# Fitting an antibody to the helices of a hydrogenase regulator

How does an antibody grip a helical surface where charged and polar side chains mingle with hydrophobic ones, and glycines leave the backbone exposed? That is the problem posed by this site on the iron-only hydrogenase system regulator from Thermotogae.

The target sequence: MENFYSINIVVGKRSESYDKVNEILHNFSKYIKLRVGYPIEEEDSAVIFILFKGNNDILGSFTGKLGQIKYVKVKSMLIKKEG

The starting antibody Fv: VH: EVQLQESGPSLVKPSQTLSLTCSVTGDSIEKYNSSWIRKFPGNKLEYMGYINYNGKIFYHPSLKSRISITRDTSKNQYYLQLNSVTTEDTATYYCASQGEEVWGAGTTVTVSS VL: DIVLTQSPATLSVTPGDSVSLSCRASQSVLKFLHWYQQKSHESPRLLIKYASKLMSGIPSRFSGSGSGTDFTLSINSVETEDFGMYFCQQSLTRHPTFGGGTKLEIK

Here is the predicted structure of the unmutated complex.
């Protein structure tokens, strides 16, 4: 059963962590339906907004992998059930 | 450089609780998922479970009724507790971190009368 | 659970041979397939992440390929230090699973 989730990612120390974040996003691209990024260059940071479609297990895997990256914080919210 | 080391008993009697500690140096356990993996005689590996960077816990379904993974961030340690052990729980137990890029040396636990 | 089937179970070779080890998944794991080496009396060592990403410090004679359900670890010109167990692991789901392993041994 697949659902839609909104996912907010705060990337601190963007110069050090952004490549690892992009690697994870690339590997989960099948589940990412929308991606919008906004750099905050004066703070060496970024925010990323994602519309994610998947089951709860895949969501947990995605957010868990992102959260292992130094200076990265992730929050997700269920926004729509499919079915 | 992150280093992990397992500690605990090498022999546990059936029906008792197996308790292991993973001591971590070089970075905070709050930054990473912290996992337990075991290797049975015969070279089978089982991912037992992990505690997420934010404290959320995930267990292998077959162990869910008797496993507990906890952490103490002030000591930079995390723990495995496995209740009601049988001889089938005899294995080498590893702690691992950073997406299993870093492993402890492992500790062999024998469950025997 | 996603079952990973490794073949062959044992591979006997002479140093200098080139070999390929297979891992097949019961359903697609995309590129979330990782390869570990474990020598006697040592902990597992991550060789390759995401099917083909060679980890830092791992000799270039190791390579990985595949996606979906079929994956291969290749070792060009096996050295004596390479003998041991090789495991694949999937991490697509929150319940990662390992393959049964391939033993690489000296002929």

All structures and effects on binding here are computed, not measured. Numbering runs sequentially along each chain, and antibody residues are marked VH or VL. Each variant is built on the incumbent, the best design so far, and compared with it.

## The VH loops near target G67 and Q68

VH Y53, in CDR-H2, rests against target G67. What happens when VH Y53S exchanges its ring for a short hydroxyl side chain?

The edit is predicted to diminish binding, so the starting design stays. The model cannot place this variant reliably, but serine probably covers too little of the backbone that glycine exposes.

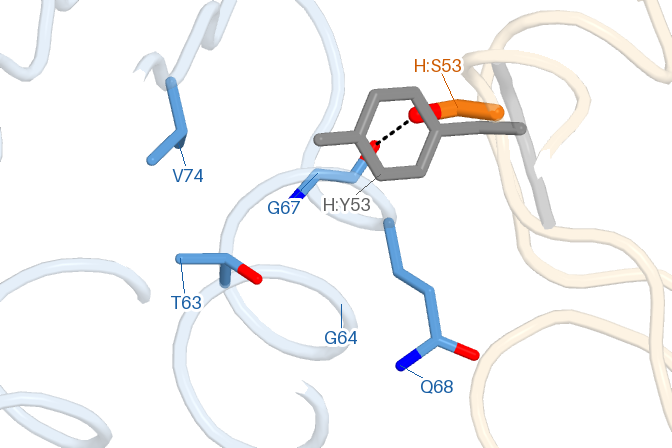
VH Y53S, with the old side chain in gray, the new one in orange, and target T63, G64, G67 and Q68 in blue. Each close-up shows one of several predicted models, with close polar atoms joined by dashes; only those that persist from model to model count as bonds in the text.

VH G99, in CDR-H3, only grazes target Q68. How does a long, positive side chain fare there, as VH G99R?

It is predicted to be advantageous, and this variant becomes the incumbent. The arginine packs against target Q68, with hydrogen bonds involving the backbone of each. Elsewhere, VH N33 gains a hydrogen bond to the backbone of target G64, and VH K31 no longer sits near the like charge of target K70. Any of these changes may contribute.

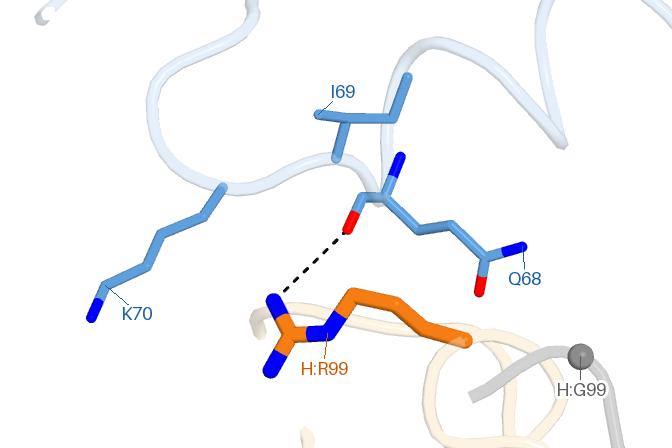
VH G99R beside target Q68, I69 and K70.

Next door, VH Q98 also has only glancing contact with target Q68. What if VH Q98E turns its amide into an acid?

Predicted binding diminishes sharply, and glutamine stays. No dependable structure emerges. Since the shape hardly changes, the likely cause is the new charge or the loss of a hydrogen-bond donor.

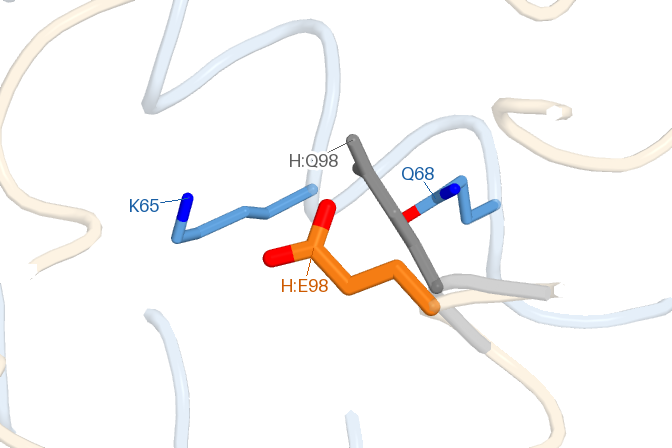
VH Q98E with target K65 and Q68.

What about VH Q98H, which puts a polar ring in place of that same glutamine at the edge of target Q68?

This is predicted to be highly damaging too, with no clear binding geometry, and is dropped. The sparse target contacts explain neither result; glutamine may instead help shape the loop.

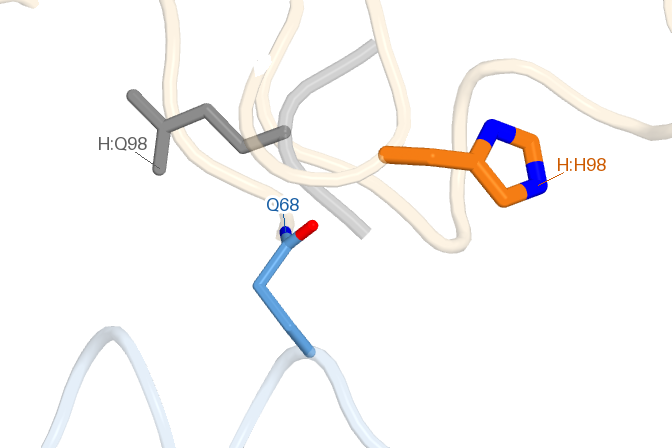
VH Q98H near target Q68.

## The aromatic and aliphatic contacts

VL Y50, in CDR-L2, lies against target E23 and N27. How does leucine compare, in VL Y50L?

The model predicts greatly diminished binding and settles on no firm arrangement, so tyrosine remains. A flat ring with a hydroxyl plausibly suits these polar neighbours better than a branched hydrocarbon does.

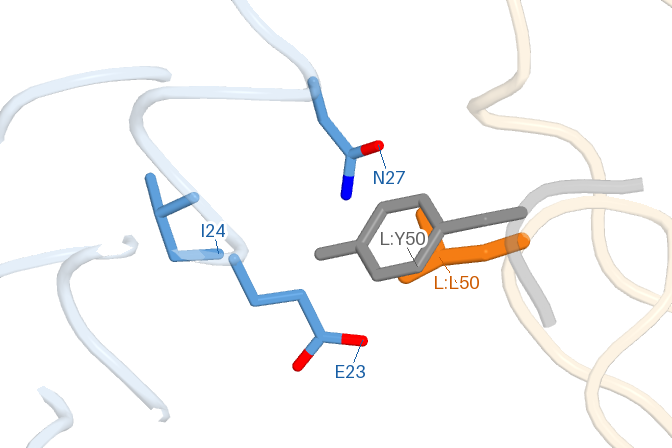
VL Y50L facing target E23, I24 and N27.

In the incumbent, VH Y53 covers target G64, G67 and Q68 and hydrogen-bonds to the backbone of target T63. What does a smaller ring do, in VH Y53H?

Histidine is predicted to be severely damaging and is not kept. Its contacts are uncertain, but it may lack the reach to span this stretch of helix.

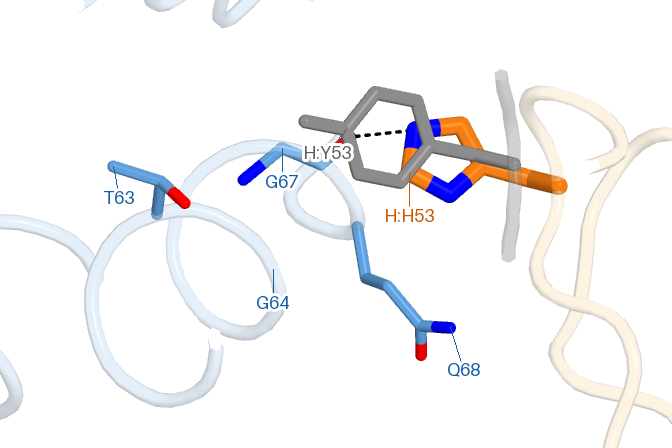
VH Y53H alongside target T63, G64, G67 and Q68.

VL F32, in CDR-L1, presses on target N27 and F28. What follows when VL F32S makes it small and polar?

Binding is predicted to diminish steeply, and the incumbent stands. There is no trustworthy structure to inspect, though lost hydrophobic contact with target F28 is a reasonable guess.

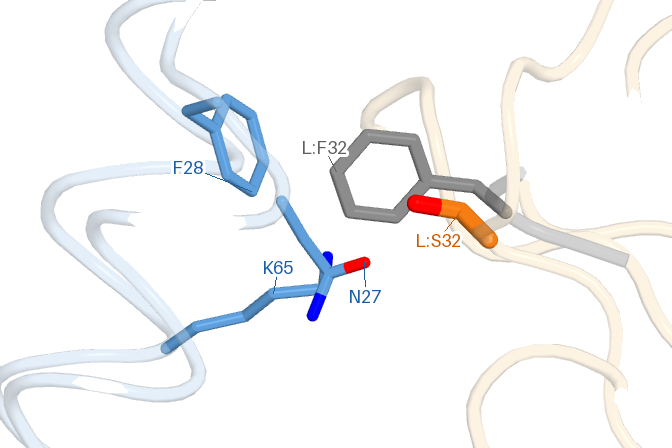
VL F32S with target N27, F28 and K65.

VL L92, in CDR-L3, nestles against target I58 while its backbone hydrogen-bonds to target S61. How does the site respond to VL L92Y?

The edit is predicted to be very damaging, so leucine stays. The variant's placement is unresolved; the longer, rigid ring may fit poorly where leucine meets isoleucine.

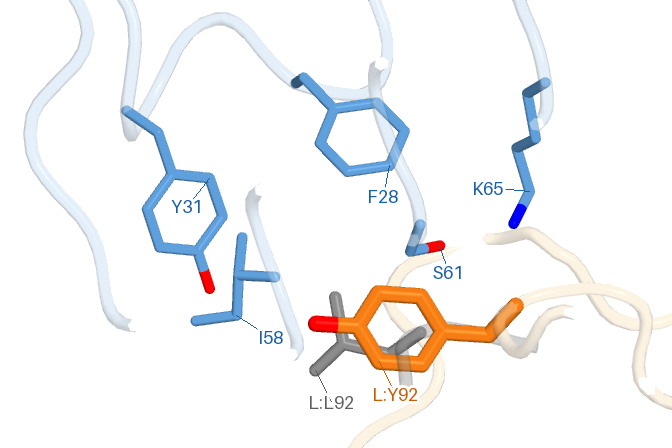
VL L92Y among target F28, Y31, I58, S61 and K65.

## The first loops and their neighbours

VH K31 just brushes target Q68, and VL K31 does the same to target N27. What comes of replacing both lysines, with VH K31Y and VL K31S?

Together they are predicted to boost binding, and both pass into the new incumbent. Each new residue merely brushes the same partner, so contacts do not explain the gain. Shedding positive charge near a lysine-bearing surface may help, but neither edit can be credited alone.

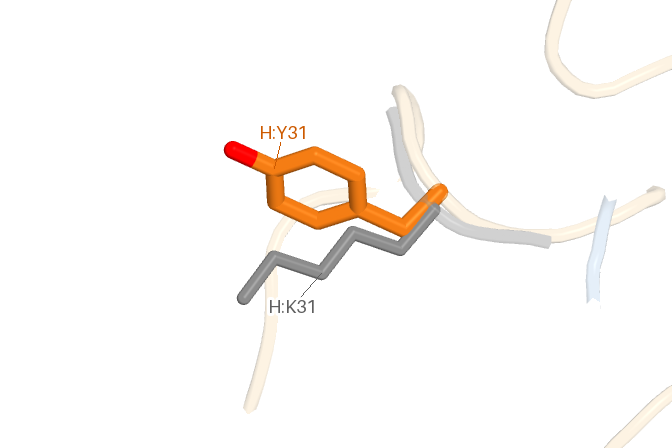
VH K31Y, with no target residue close enough to be drawn.

VH Y53 still lies across target G64, G67 and Q68. What does an aliphatic side chain make of that surface, in VH Y53L?

Leucine is predicted to diminish binding greatly and is set aside, without a reliable structure. Taken with serine and histidine, this suggests that the patch favors tyrosine's broad, flat face.

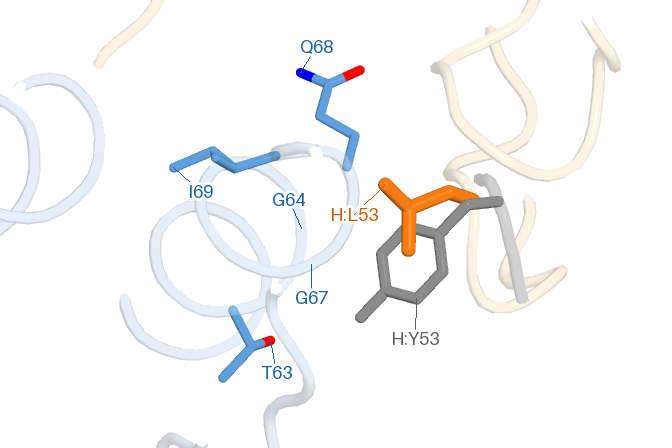
VH Y53L laid onto the earlier design's pose, with target T63, G64, G67, Q68 and I69.

VH Y31 skims target Q68, and VL T93 skims target D57, I58 and S61. What is the effect of pairing VH Y31F, which removes a hydroxyl, with VL T93N, which introduces an amide?

The pair is predicted to be strongly damaging, and neither edit is carried forward. No convincing complex emerges, and such light contacts do not explain the loss. Either edit, or both, could be responsible.

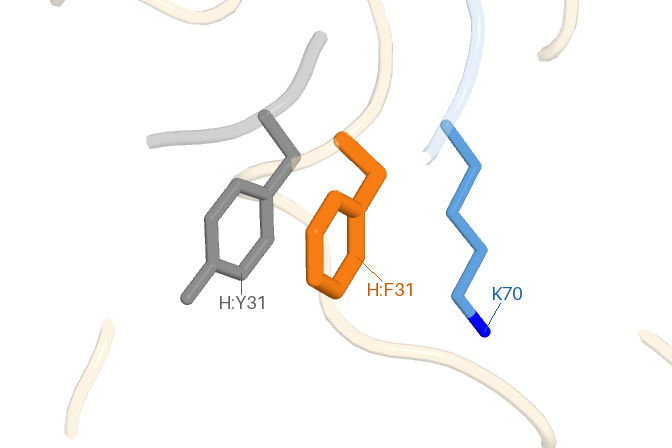
VH Y31F near target K70.

## Around target D57 and F28

VL R94 forms a salt bridge with target D57, hydrogen-bonds to it through its own backbone, and packs along target D57, G60 and S61. What happens with VL R94Y?

Predicted binding is much diminished, so arginine stays. The model offers no secure view of the new contacts, but a stiff ring may be hard to accommodate so close to the helix.

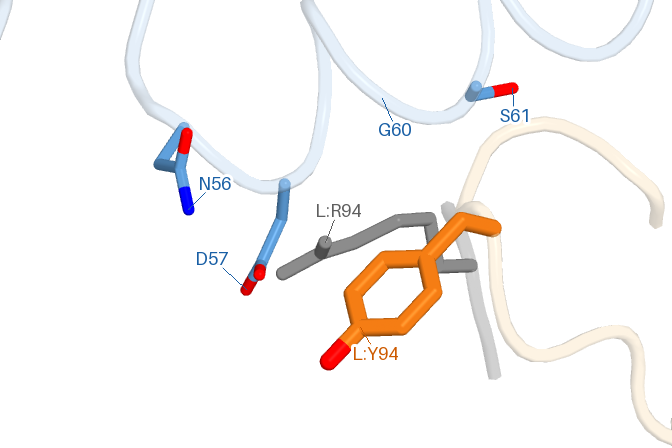
VL R94Y beside target N56, D57, G60 and S61.

And if VL R94S replaces that same arginine, the partner of target D57, with something small?

Serine is predicted to be tolerated, performing about as well, and the incumbent is unchanged. It keeps the backbone hydrogen bond to target D57 and adds hydrogen bonds to the backbones of target D57 and S61. These may offset the missing salt bridge, and lost charge alone seems unlikely to explain the tyrosine result.

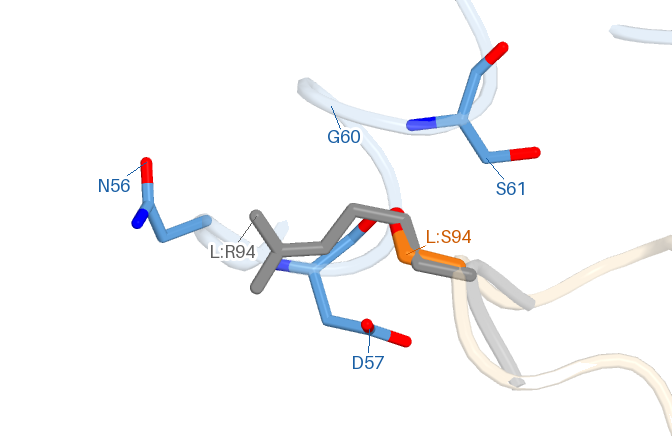
VL R94S with target N56, D57, G60 and S61.

VL F32 now sits against target N27, F28 and K65. What does a branched hydrocarbon do here, in VL F32I?

Isoleucine is predicted to be advantageous and joins the incumbent. It retains the packing on target N27 and F28, while VL S91 gains a hydrogen bond to target K65. Given the earlier serine result at VL position 32, this spot seems to need hydrophobic bulk, and removing the ring may free the target lysine to make that bond.

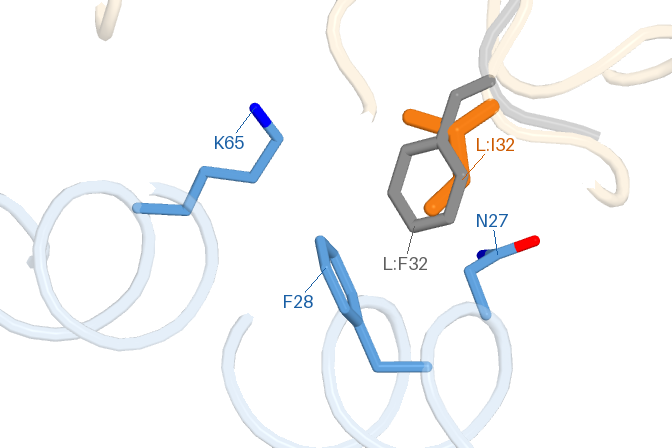
VL F32I facing target N27, F28 and K65.

VH Y53 covers target G64, G67 and Q68, while VL R94 pairs with target D57 and lies along target G60 and S61. What if one shrinks and the other becomes aromatic, with VH Y53T and VL R94W?

The combination is predicted to diminish binding and is not adopted. Threonine packs only against target Q68. Tryptophan rests on target D57 and G60 and shares a backbone hydrogen bond with that aspartate, but the salt bridge is gone. Uncovering the glycines under VH Y53 is a plausible cost, though the two edits cannot be separated.

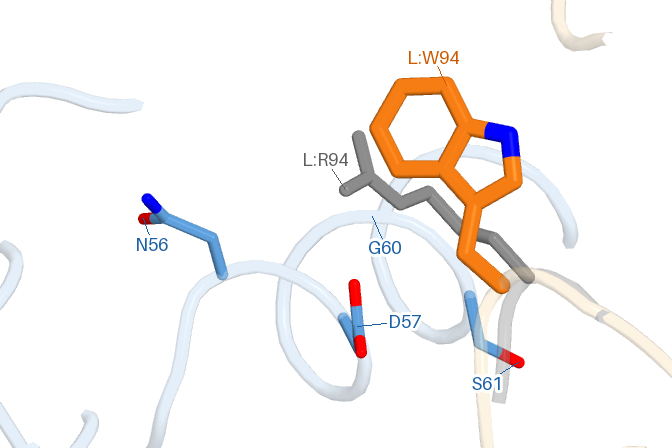
VL R94W near target N56, D57, G60 and S61.

## The whole interface

The best design carries VH K31Y, VH G99R, VL K31S and VL F32I, which together are predicted to boost binding greatly over the start.

Its sequence: VH: EVQLQESGPSLVKPSQTLSLTCSVTGDSIEYYNSSWIRKFPGNKLEYMGYINYNGKIFYHPSLKSRISITRDTSKNQYYLQLNSVTTEDTATYYCASQREEVWGAGTTVTVSS VL: DIVLTQSPATLSVTPGDSVSLSCRASQSVLSILHWYQQKSHESPRLLIKYASKLMSGIPSRFSGSGSGTDFTLSINSVETEDFGMYFCQQSLTRHPTFGGGTKLEIK

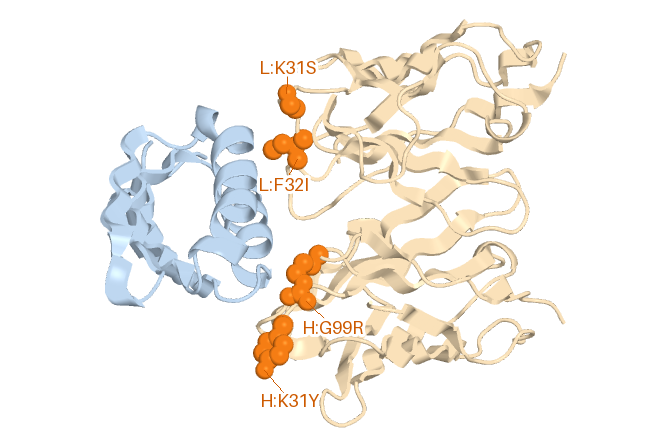
The final complex, with the target in pale blue, the binder in pale orange and the side chains that differ from the start as orange spheres.

What, then, does this target want? On the VH side, the predictions favor tyrosine at position 53 over the exposed helix backbone, with VH N33 and R99 hydrogen-bonding to target Q68. They also favor keeping VH Q98, despite its slight contact.

On the VL side, they favor hydrophobic side chains of moderate size: VL L30 on target K30 and Y31, VL I32 on target F28, and VL L92 on target I58. VL Y50 covers target E23 and N27, VL K49 and K53 form salt bridges with target E23, and VL S91 hydrogen-bonds to target S61 and K65. Either arginine or serine serves at VL position 94, opposite target D57.

The predictions prefer VH Y31 and VL S31, as a pair, to the two lysines. They argue against shrinking VH Y53 or VL Y50, putting serine at VL position 32, introducing tyrosine at VL position 92 or 94, and assuming that a lightly touching residue is free to change.